Interviewer: The target is the protein-export chaperone SecB from Gammaproteobacteria.

Target sequence: MSEEKATYKYHPIQLRDVKVLELFISANLGCTSAQDSDCDVESSEFGFYHTHSKYNEEAKSFIVKVAAVVGREDREEEPTTEFDLRVELLGVFEVDEEKFPMEHIEAFASKNAPLIMYPYLREQVYSLTTRAGFDSTVLPLFEVPAFKLKK

Starting minibinder sequence: SRYLFRRAARVMRKQGEVLQVYAKPIGGNYDYNVLYRDKKSGRPMRMGIIAEDDDQFIEMLRQEQ

Structure prediction before any mutation:
């Protein structure tokens, strides 16, 4: 038998639901029509943003919103990318307080949970760019953060 | 609301000019969004804060400053 069932212990914090809050893509046809010269489209120019709710002690849960942004929100300037894109997702996390050290819950919600959500952003960006007829965009991997927020 | 807008604009006055504030309900919380023109970059930006009500939102917004 060359394959074995993997056995892992479940994490005391679980992602229970993922919902889409916004899927937006808008073509910048000027860049597409002039792509041999001045429209230097850099798909690596991407913003990753996140925020989270306070921990709900009654529900033993918290909510995280993550966003991926490509291009400019200022429509008064000429576009620098083939498209403008915004994807926003909401994740619901449930906590087993008996197994998770709760003095670390804020750090988990601010740092770990957004990174857990990130592959969902990557999939939505890939699907959305493909469906809109652009070269498929795969969001980059991040190096593990080396810095912590100051207290 | 105009009151929430004015409160947000006051809190953010050093970071930029608030253009719009809106909130959408999300399961017992609200997804507050602040559109503002950032002073440092000159570019429009969007900041999101999940809060239970306007007072919590403003407190959290102040902490981000």
């Amino acid at each position: 038998m060359s394959e074995e069932k993997a056995t892992y212990k479940y994490h005391p914090i679980q992602l229970r639901d993922v919902k889409v809050l916004e899927l937006f893509i808008s073509a910048n046809l000027g860049c597409t029509s002039a792509q041999d010269s001045d429209c230097d489209v850099e798909s690596s120019e991407f913003g990753f943003y996140h925020t989270h709710s306070k921990y709900n002690e009654e529900a033993k849960s918290f909510i995280v919103k993550v966003a991926a942004v490509v291009g400019r929100e200022d429509r008064e300037e000429e576009p620098t990318t083939e498209f403008d894109l915004r994807v926003e997702l909401l994740g619901v996390f449930e906590v087993d307080e008996e197994k998770f050290p709760m003095e670390h819950i804020e750090a988990f919600a601010s740092k770990n949970a957004p990174l857990i959500m990130y592959p969902y952003l990557r999939e939505q960006v890939y699907s959305l760019t493909t469906r809109a007829g652009f070269d498929s965009t795969v969001l980059p991997l991040f190096e593990v953060p080396a810095f912590k927020l100051k207290k | 609301s105009r009151y929430l807008f004015r409160r947000a604009a006051r809190v953010m006055r050093k970071q930029g000019e608030v253009l719009q504030v809106y909130a959408k309900p999300i399961g017992g919380n609200y997804d507050y969004n602040v559109l503002y023109r950032d002073k440092k970059s000159g570019r429009p930006m969007r900041m999101g804060i999940i809060a239970e009500d306007d007072d919590q939102f403003i407190e959290m917004l102040r902490q981000e400053q």

Designer: All the structures and binding effects discussed here are computed predictions, not measurements.

Interviewer: What does R37K, in the binder's second strand, do?

Designer: Predicted binding is essentially unchanged, so the starting design remains the parent, the best design so far. The arginine only grazes the target's D74, and the lysine has no stable contact. The positive charge is retained, and there seems to be little interaction to lose.

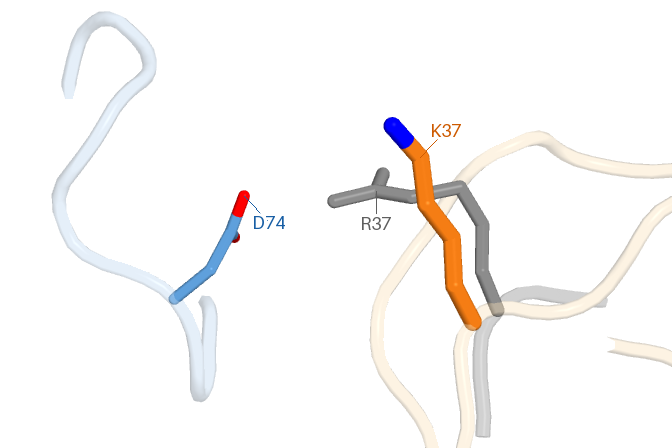
R37K near the target's D74, with the old side chain in gray, the new one in orange and target residues in blue. These views use one predicted model apiece and draw its polar contacts as dashes; the text goes by what most predictions agree on, which may be fewer bonds.

Interviewer: How about G27M, in the loop after the first strand?

Designer: It outperforms the parent in silico and is carried forward. Glycine makes no lasting contact, whereas methionine rests against the target's V92, and the binder's neighboring I26 gains contact with the target's L21. The likely benefit is that a flexible, nonpolar side chain extends the binder's coverage of a hydrophobic patch on the target's strands.

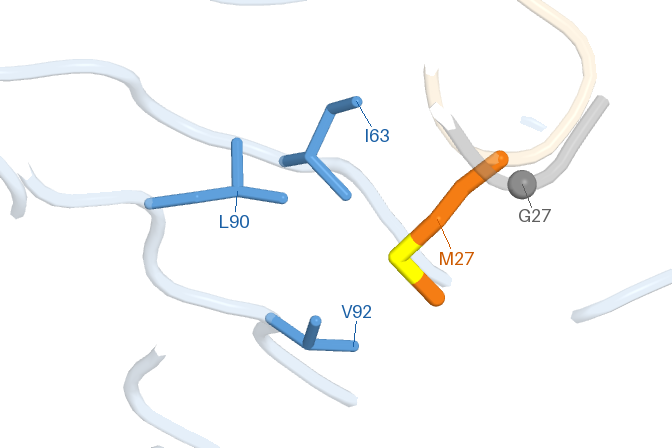
G27M with the target's I63, L90 and V92.

Interviewer: And Q56E, in the second helix?

Designer: It comes out level in the prediction and is not kept. Glutamine brushes the target's K54, while glutamate lies against it and forms a salt bridge. Elsewhere, the binder's R43 is no longer near the like charge of the target's R72, but the binder's R46 loses a salt bridge to the target's E73. These changes may offset one another.

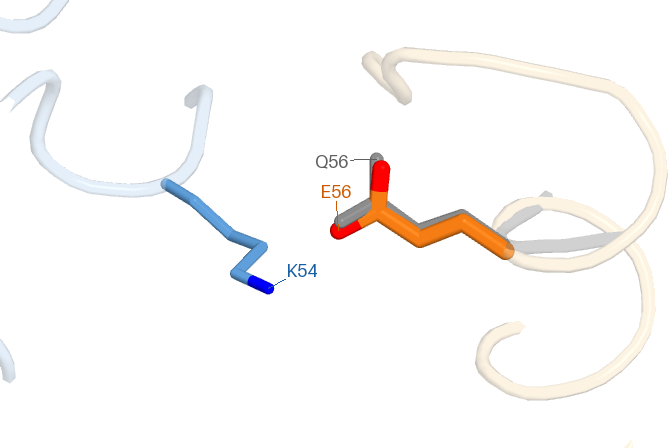
Q56E beside the target's K54.

Interviewer: What happens with I26W, in the first strand?

Designer: Predicted binding is far weaker, and isoleucine stays. In the parent it nestles against the target's L21, I63 and L90. With tryptophan, the binder cannot be placed reliably, so there are no new contacts to interpret. A plausible reading is that the large, rigid ring does not fit this patch, despite being hydrophobic.

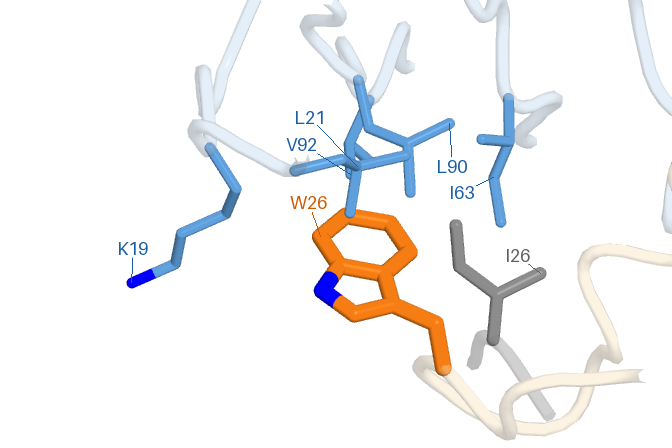
I26W with the target's K19, L21, I63, L90 and V92.

Interviewer: How does N29L, in the second strand, compare?

Designer: It ties with the parent in silico and is set aside. Asparagine and leucine both merely skim the target's S53 and I63. The binder's M27 picks up contact with the target's L90, without evident benefit. Making a side chain nonpolar probably achieves little unless it also becomes buried against the target.

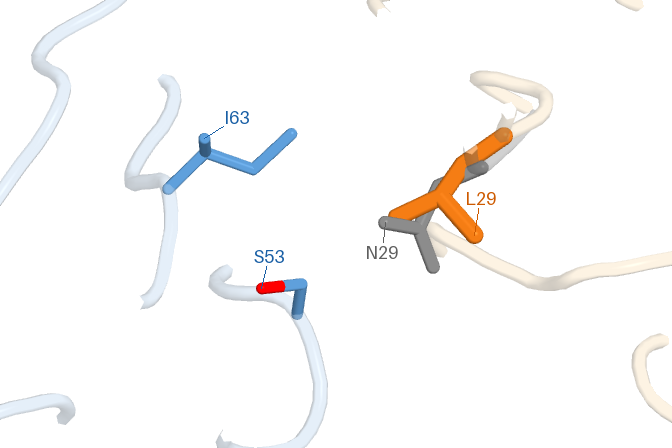
N29L near the target's S53 and I63.

Interviewer: What about Q63A, toward the end of the second helix?

Designer: The prediction hardly moves, so the parent stands. Neither glutamine nor alanine has a stable contact with the target, and both suit a helix, which may be why the swap is tolerated.

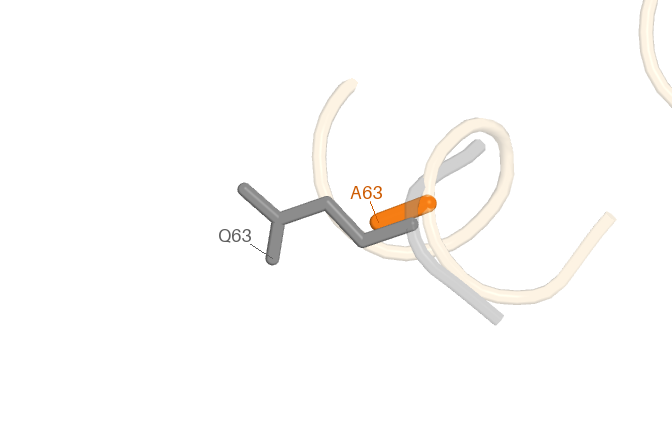
Q63A on the binder, with no target residue close enough to be drawn.

Interviewer: What is the effect of I50E, in the third strand?

Designer: It is predicted to diminish binding sharply and is dropped. The parent's isoleucine lies against the target's T51, H52, S53 and I63, and its backbone hydrogen-bonds to T51. The glutamate variant has no dependable bound arrangement. Putting a charge into this close-packed spot would mean stripping water from it, which is probably too costly.

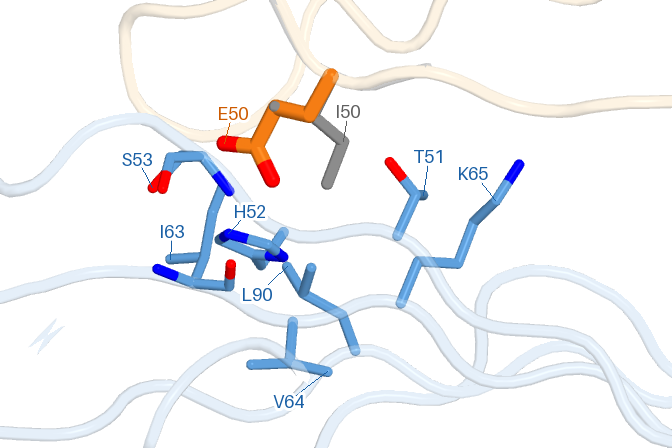
I50E laid onto the parent's pose, with target residues including T51, H52, S53, I63 and K65.

Interviewer: And I50M at the same position?

Designer: This variant comes out behind in the prediction, so isoleucine remains. Methionine preserves the backbone hydrogen bond to the target's T51 and the contacts with its H52, S53 and I63. However, it no longer packs against T51 and reaches the target's K65 instead. I infer that a long, flexible chain fills the site less well than a compact, branched one.

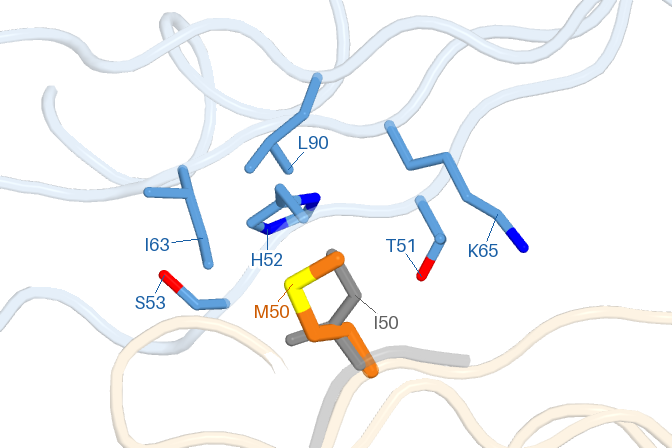
I50M among the target's T51, H52, S53, I63, K65 and L90.

Interviewer: What does I50S give?

Designer: It underperforms by a wide margin in silico and is not kept. No trustworthy pose emerges. Serine is small and polar, and presumably cannot replace isoleucine's packing against the target's T51, H52, S53 and I63. Together, the substitutions suggest that this position needs nonpolar bulk, with shape mattering as well.

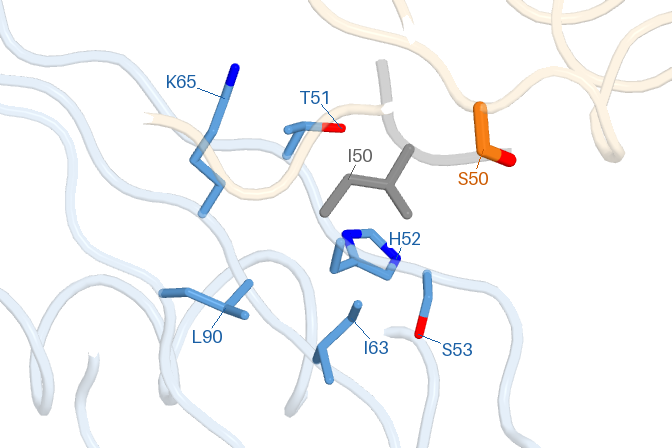
I50S superimposed on the parent's pose, with target residues including T51, H52, S53 and I63.

Interviewer: Back in the first strand, how does I26L fare?

Designer: Predicted binding is about the same, and the parent keeps isoleucine. Leucine holds on to the target's I63 and L90, though it gives up the target's L21. Set beside the tryptophan result, this suggests that the patch accepts a change in branching more readily than a large increase in size.

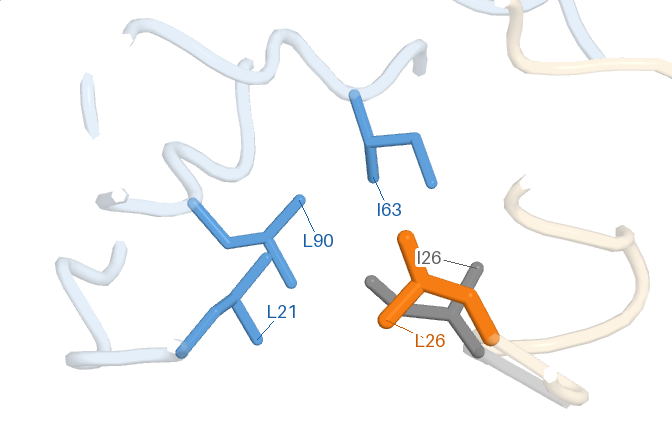
I26L with the target's L21, I63 and L90.

Interviewer: What about P44V, in the third strand?

Designer: It is predicted to boost binding greatly, and this variant becomes the parent. Proline contacts only the target's D74. Valine lies against E73, D74 and E77 in that acidic target loop and makes a backbone hydrogen bond to E77. The binder's L35 and R46 also settle against the target's E73, and its R37 forms a salt bridge with the target's E77.

Proline has no backbone NH to donate and restricts the chain's shape, while valine has that NH and favors strands. That difference may let the binder's sheet engage the whole loop more closely.

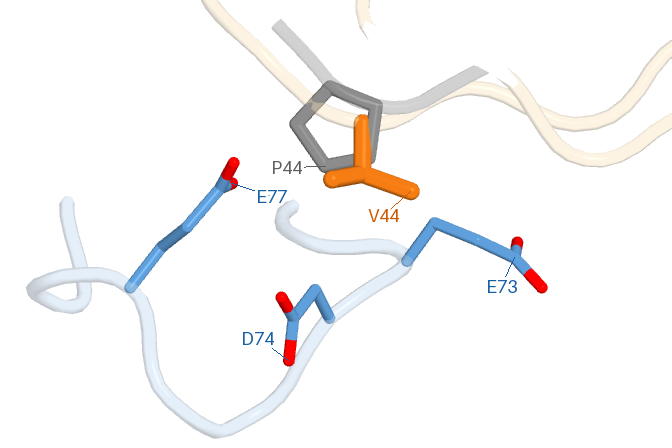
P44V beside the target's E73, D74 and E77.

Interviewer: How does Y36E, in the second strand, turn out?

Designer: Predicted binding is weaker, so tyrosine stays. Neither residue has a persistent target contact, yet the binder's L35 and R46 both stop packing against the target's E73. The effect looks indirect: tyrosine may support the binder's own sheet, or an added negative charge may be unwelcome near the acidic loop.

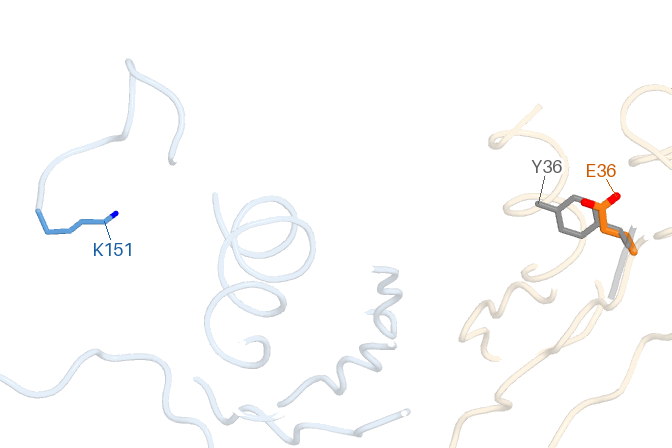
Y36E with the target's K151.

Interviewer: And E52D, in the loop after the third strand?

Designer: It matches the parent in silico and is not carried forward. Both acidic side chains make only glancing contact with the target's K54. The binder's Q56 now leans on that lysine, but with no apparent gain. Side-chain length seems to matter little in this peripheral swap.

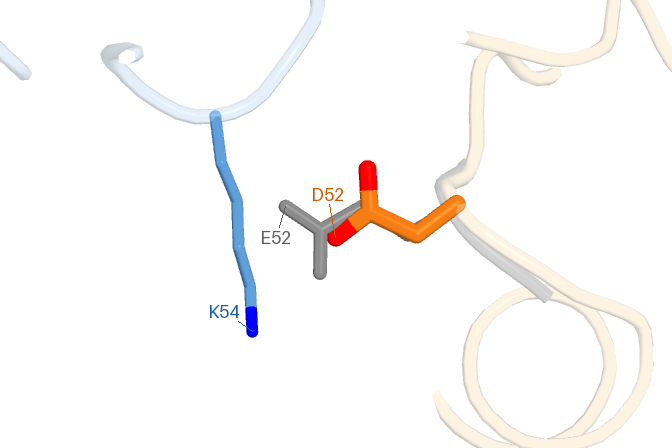
E52D near the target's K54.

Interviewer: What does M60K do in the second helix?

Designer: It comes out ahead in the prediction and joins G27M+P44V in the parent. Methionine scarcely reaches the target's H52 and K150, whereas lysine hydrogen-bonds to the backbone of H52. The binder's R43 also gains packing against the target's E77 and a hydrogen bond to the backbone of its E78. A long side chain tipped with a hydrogen-bond donor appears to turn a loose approach into a specific interaction.

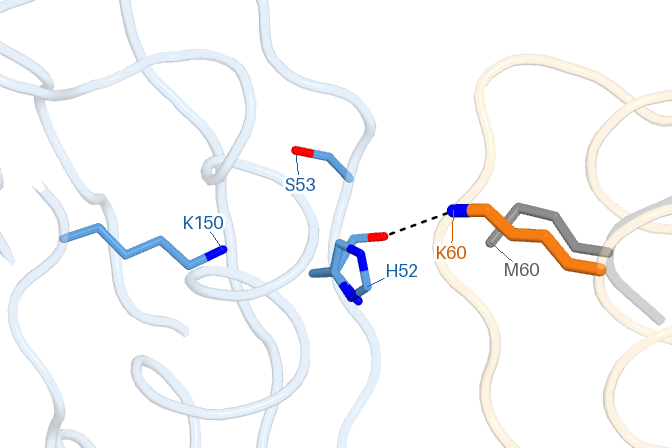
M60K with the target's H52, S53 and K150.

Interviewer: Returning to the loop after the first strand, what about M27W?

Designer: That variant underperforms in silico, and methionine is retained. In the parent, methionine lies against the target's I63 and V92, but tryptophan rests on the target's K19 instead. The binder's I26 loses the target's L21, and its R43 loses the packing and hydrogen bond it has just gained. The ring may be too bulky to settle where methionine does.

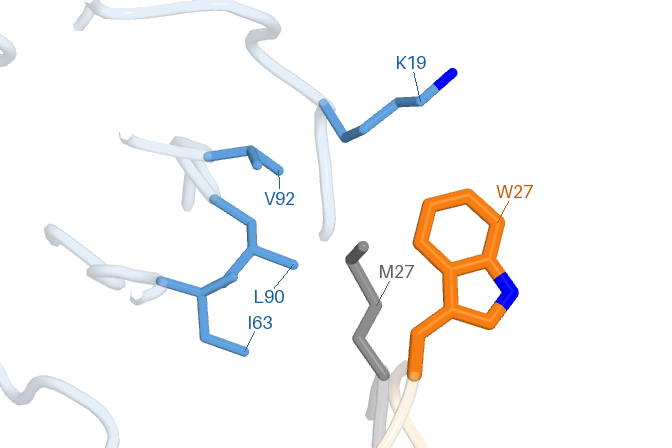
M27W with the target's K19, I63, L90 and V92.

Interviewer: How does N33D, in the second strand, compare?

Designer: It is predicted to diminish binding and is left out. Asparagine only brushes the target's K65. Aspartate forms a salt bridge with it, but also sits near the target's negatively charged E88. Although the binder's R46 gains a salt bridge to E88, its I26, L35 and R43 lose packing against the target's I63, E73 and E77, respectively. Repulsion and lost packing may outweigh the new charge pairs.

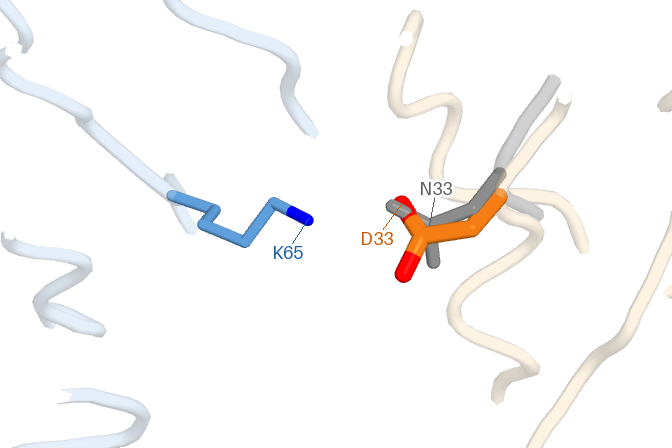
N33D beside the target's K65.

Interviewer: And E17R, in the first strand?

Designer: There is no appreciable change in predicted binding, so the parent stands. Neither residue engages the target steadily, which probably explains why even a charge reversal is tolerated. The binder's R43 loses its packing against the target's E77 at no clear cost.

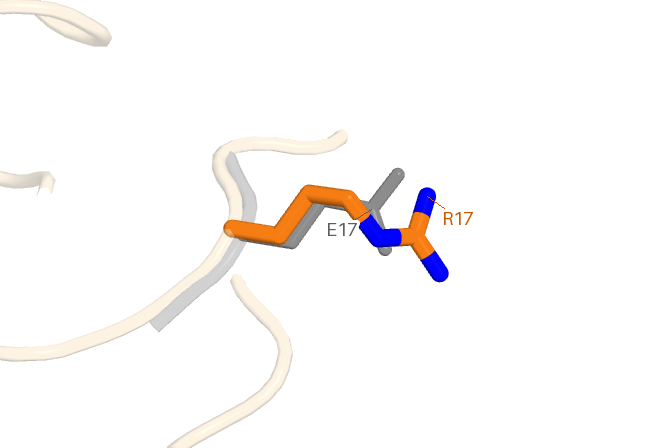
E17R on the binder, with no target residue near enough to be shown.

Interviewer: Which design is best overall?

Designer: The one carrying G27M+P44V+M60K. Its predicted binding is far stronger than the starting design's, and its interface is modelled with confidence.

Final sequence: SRYLFRRAARVMRKQGEVLQVYAKPIMGNYDYNVLYRDKKSGRVMRMGIIAEDDDQFIEKLRQEQ

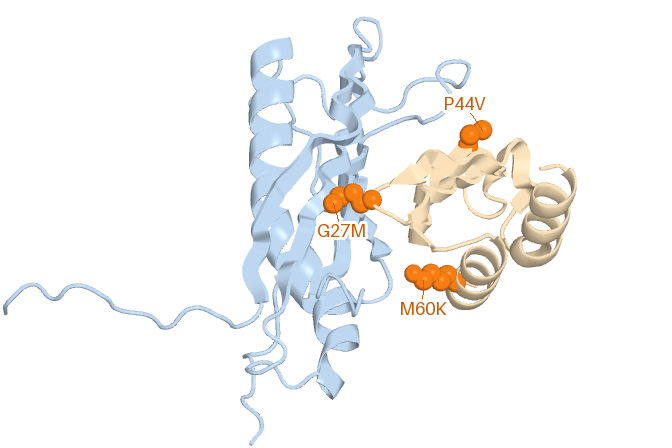
The whole final complex, with the target in pale blue, the binder in pale orange and the side chains that differ from the start as orange spheres.

Interviewer: So what does this target want from a binder?

Designer: The predictions favor well-fitted nonpolar side chains against the target's strands. At binder position 50, isoleucine does best of those tried, packing along the target's T51 to S53 and I63 while its backbone bonds to T51. Isoleucine or leucine at binder position 26 and methionine at 27 suit the patch formed by the target's L21, I63, L90 and V92.

At the target's acidic loop, they favor valine at binder position 44, with its backbone free to hydrogen-bond, and the binder's L35 packed alongside. The binder's R37, R43 and R46 supply positive partners for the target's E77, E73 and E22, and its D31 pairs with the target's K65, though the individual worth of these bridges is untested. Lysine at binder position 60 adds a bond to the backbone of the target's H52.

On the binder, the predictions argue against tryptophan at 26 or 27, glycine at 27, proline at 44, and charged or small polar residues at 50, where even methionine falls short. They also disfavor acidic residues at 33 and 36, and suggest that a new salt bridge is no assurance of a gain, especially when packing is lost elsewhere.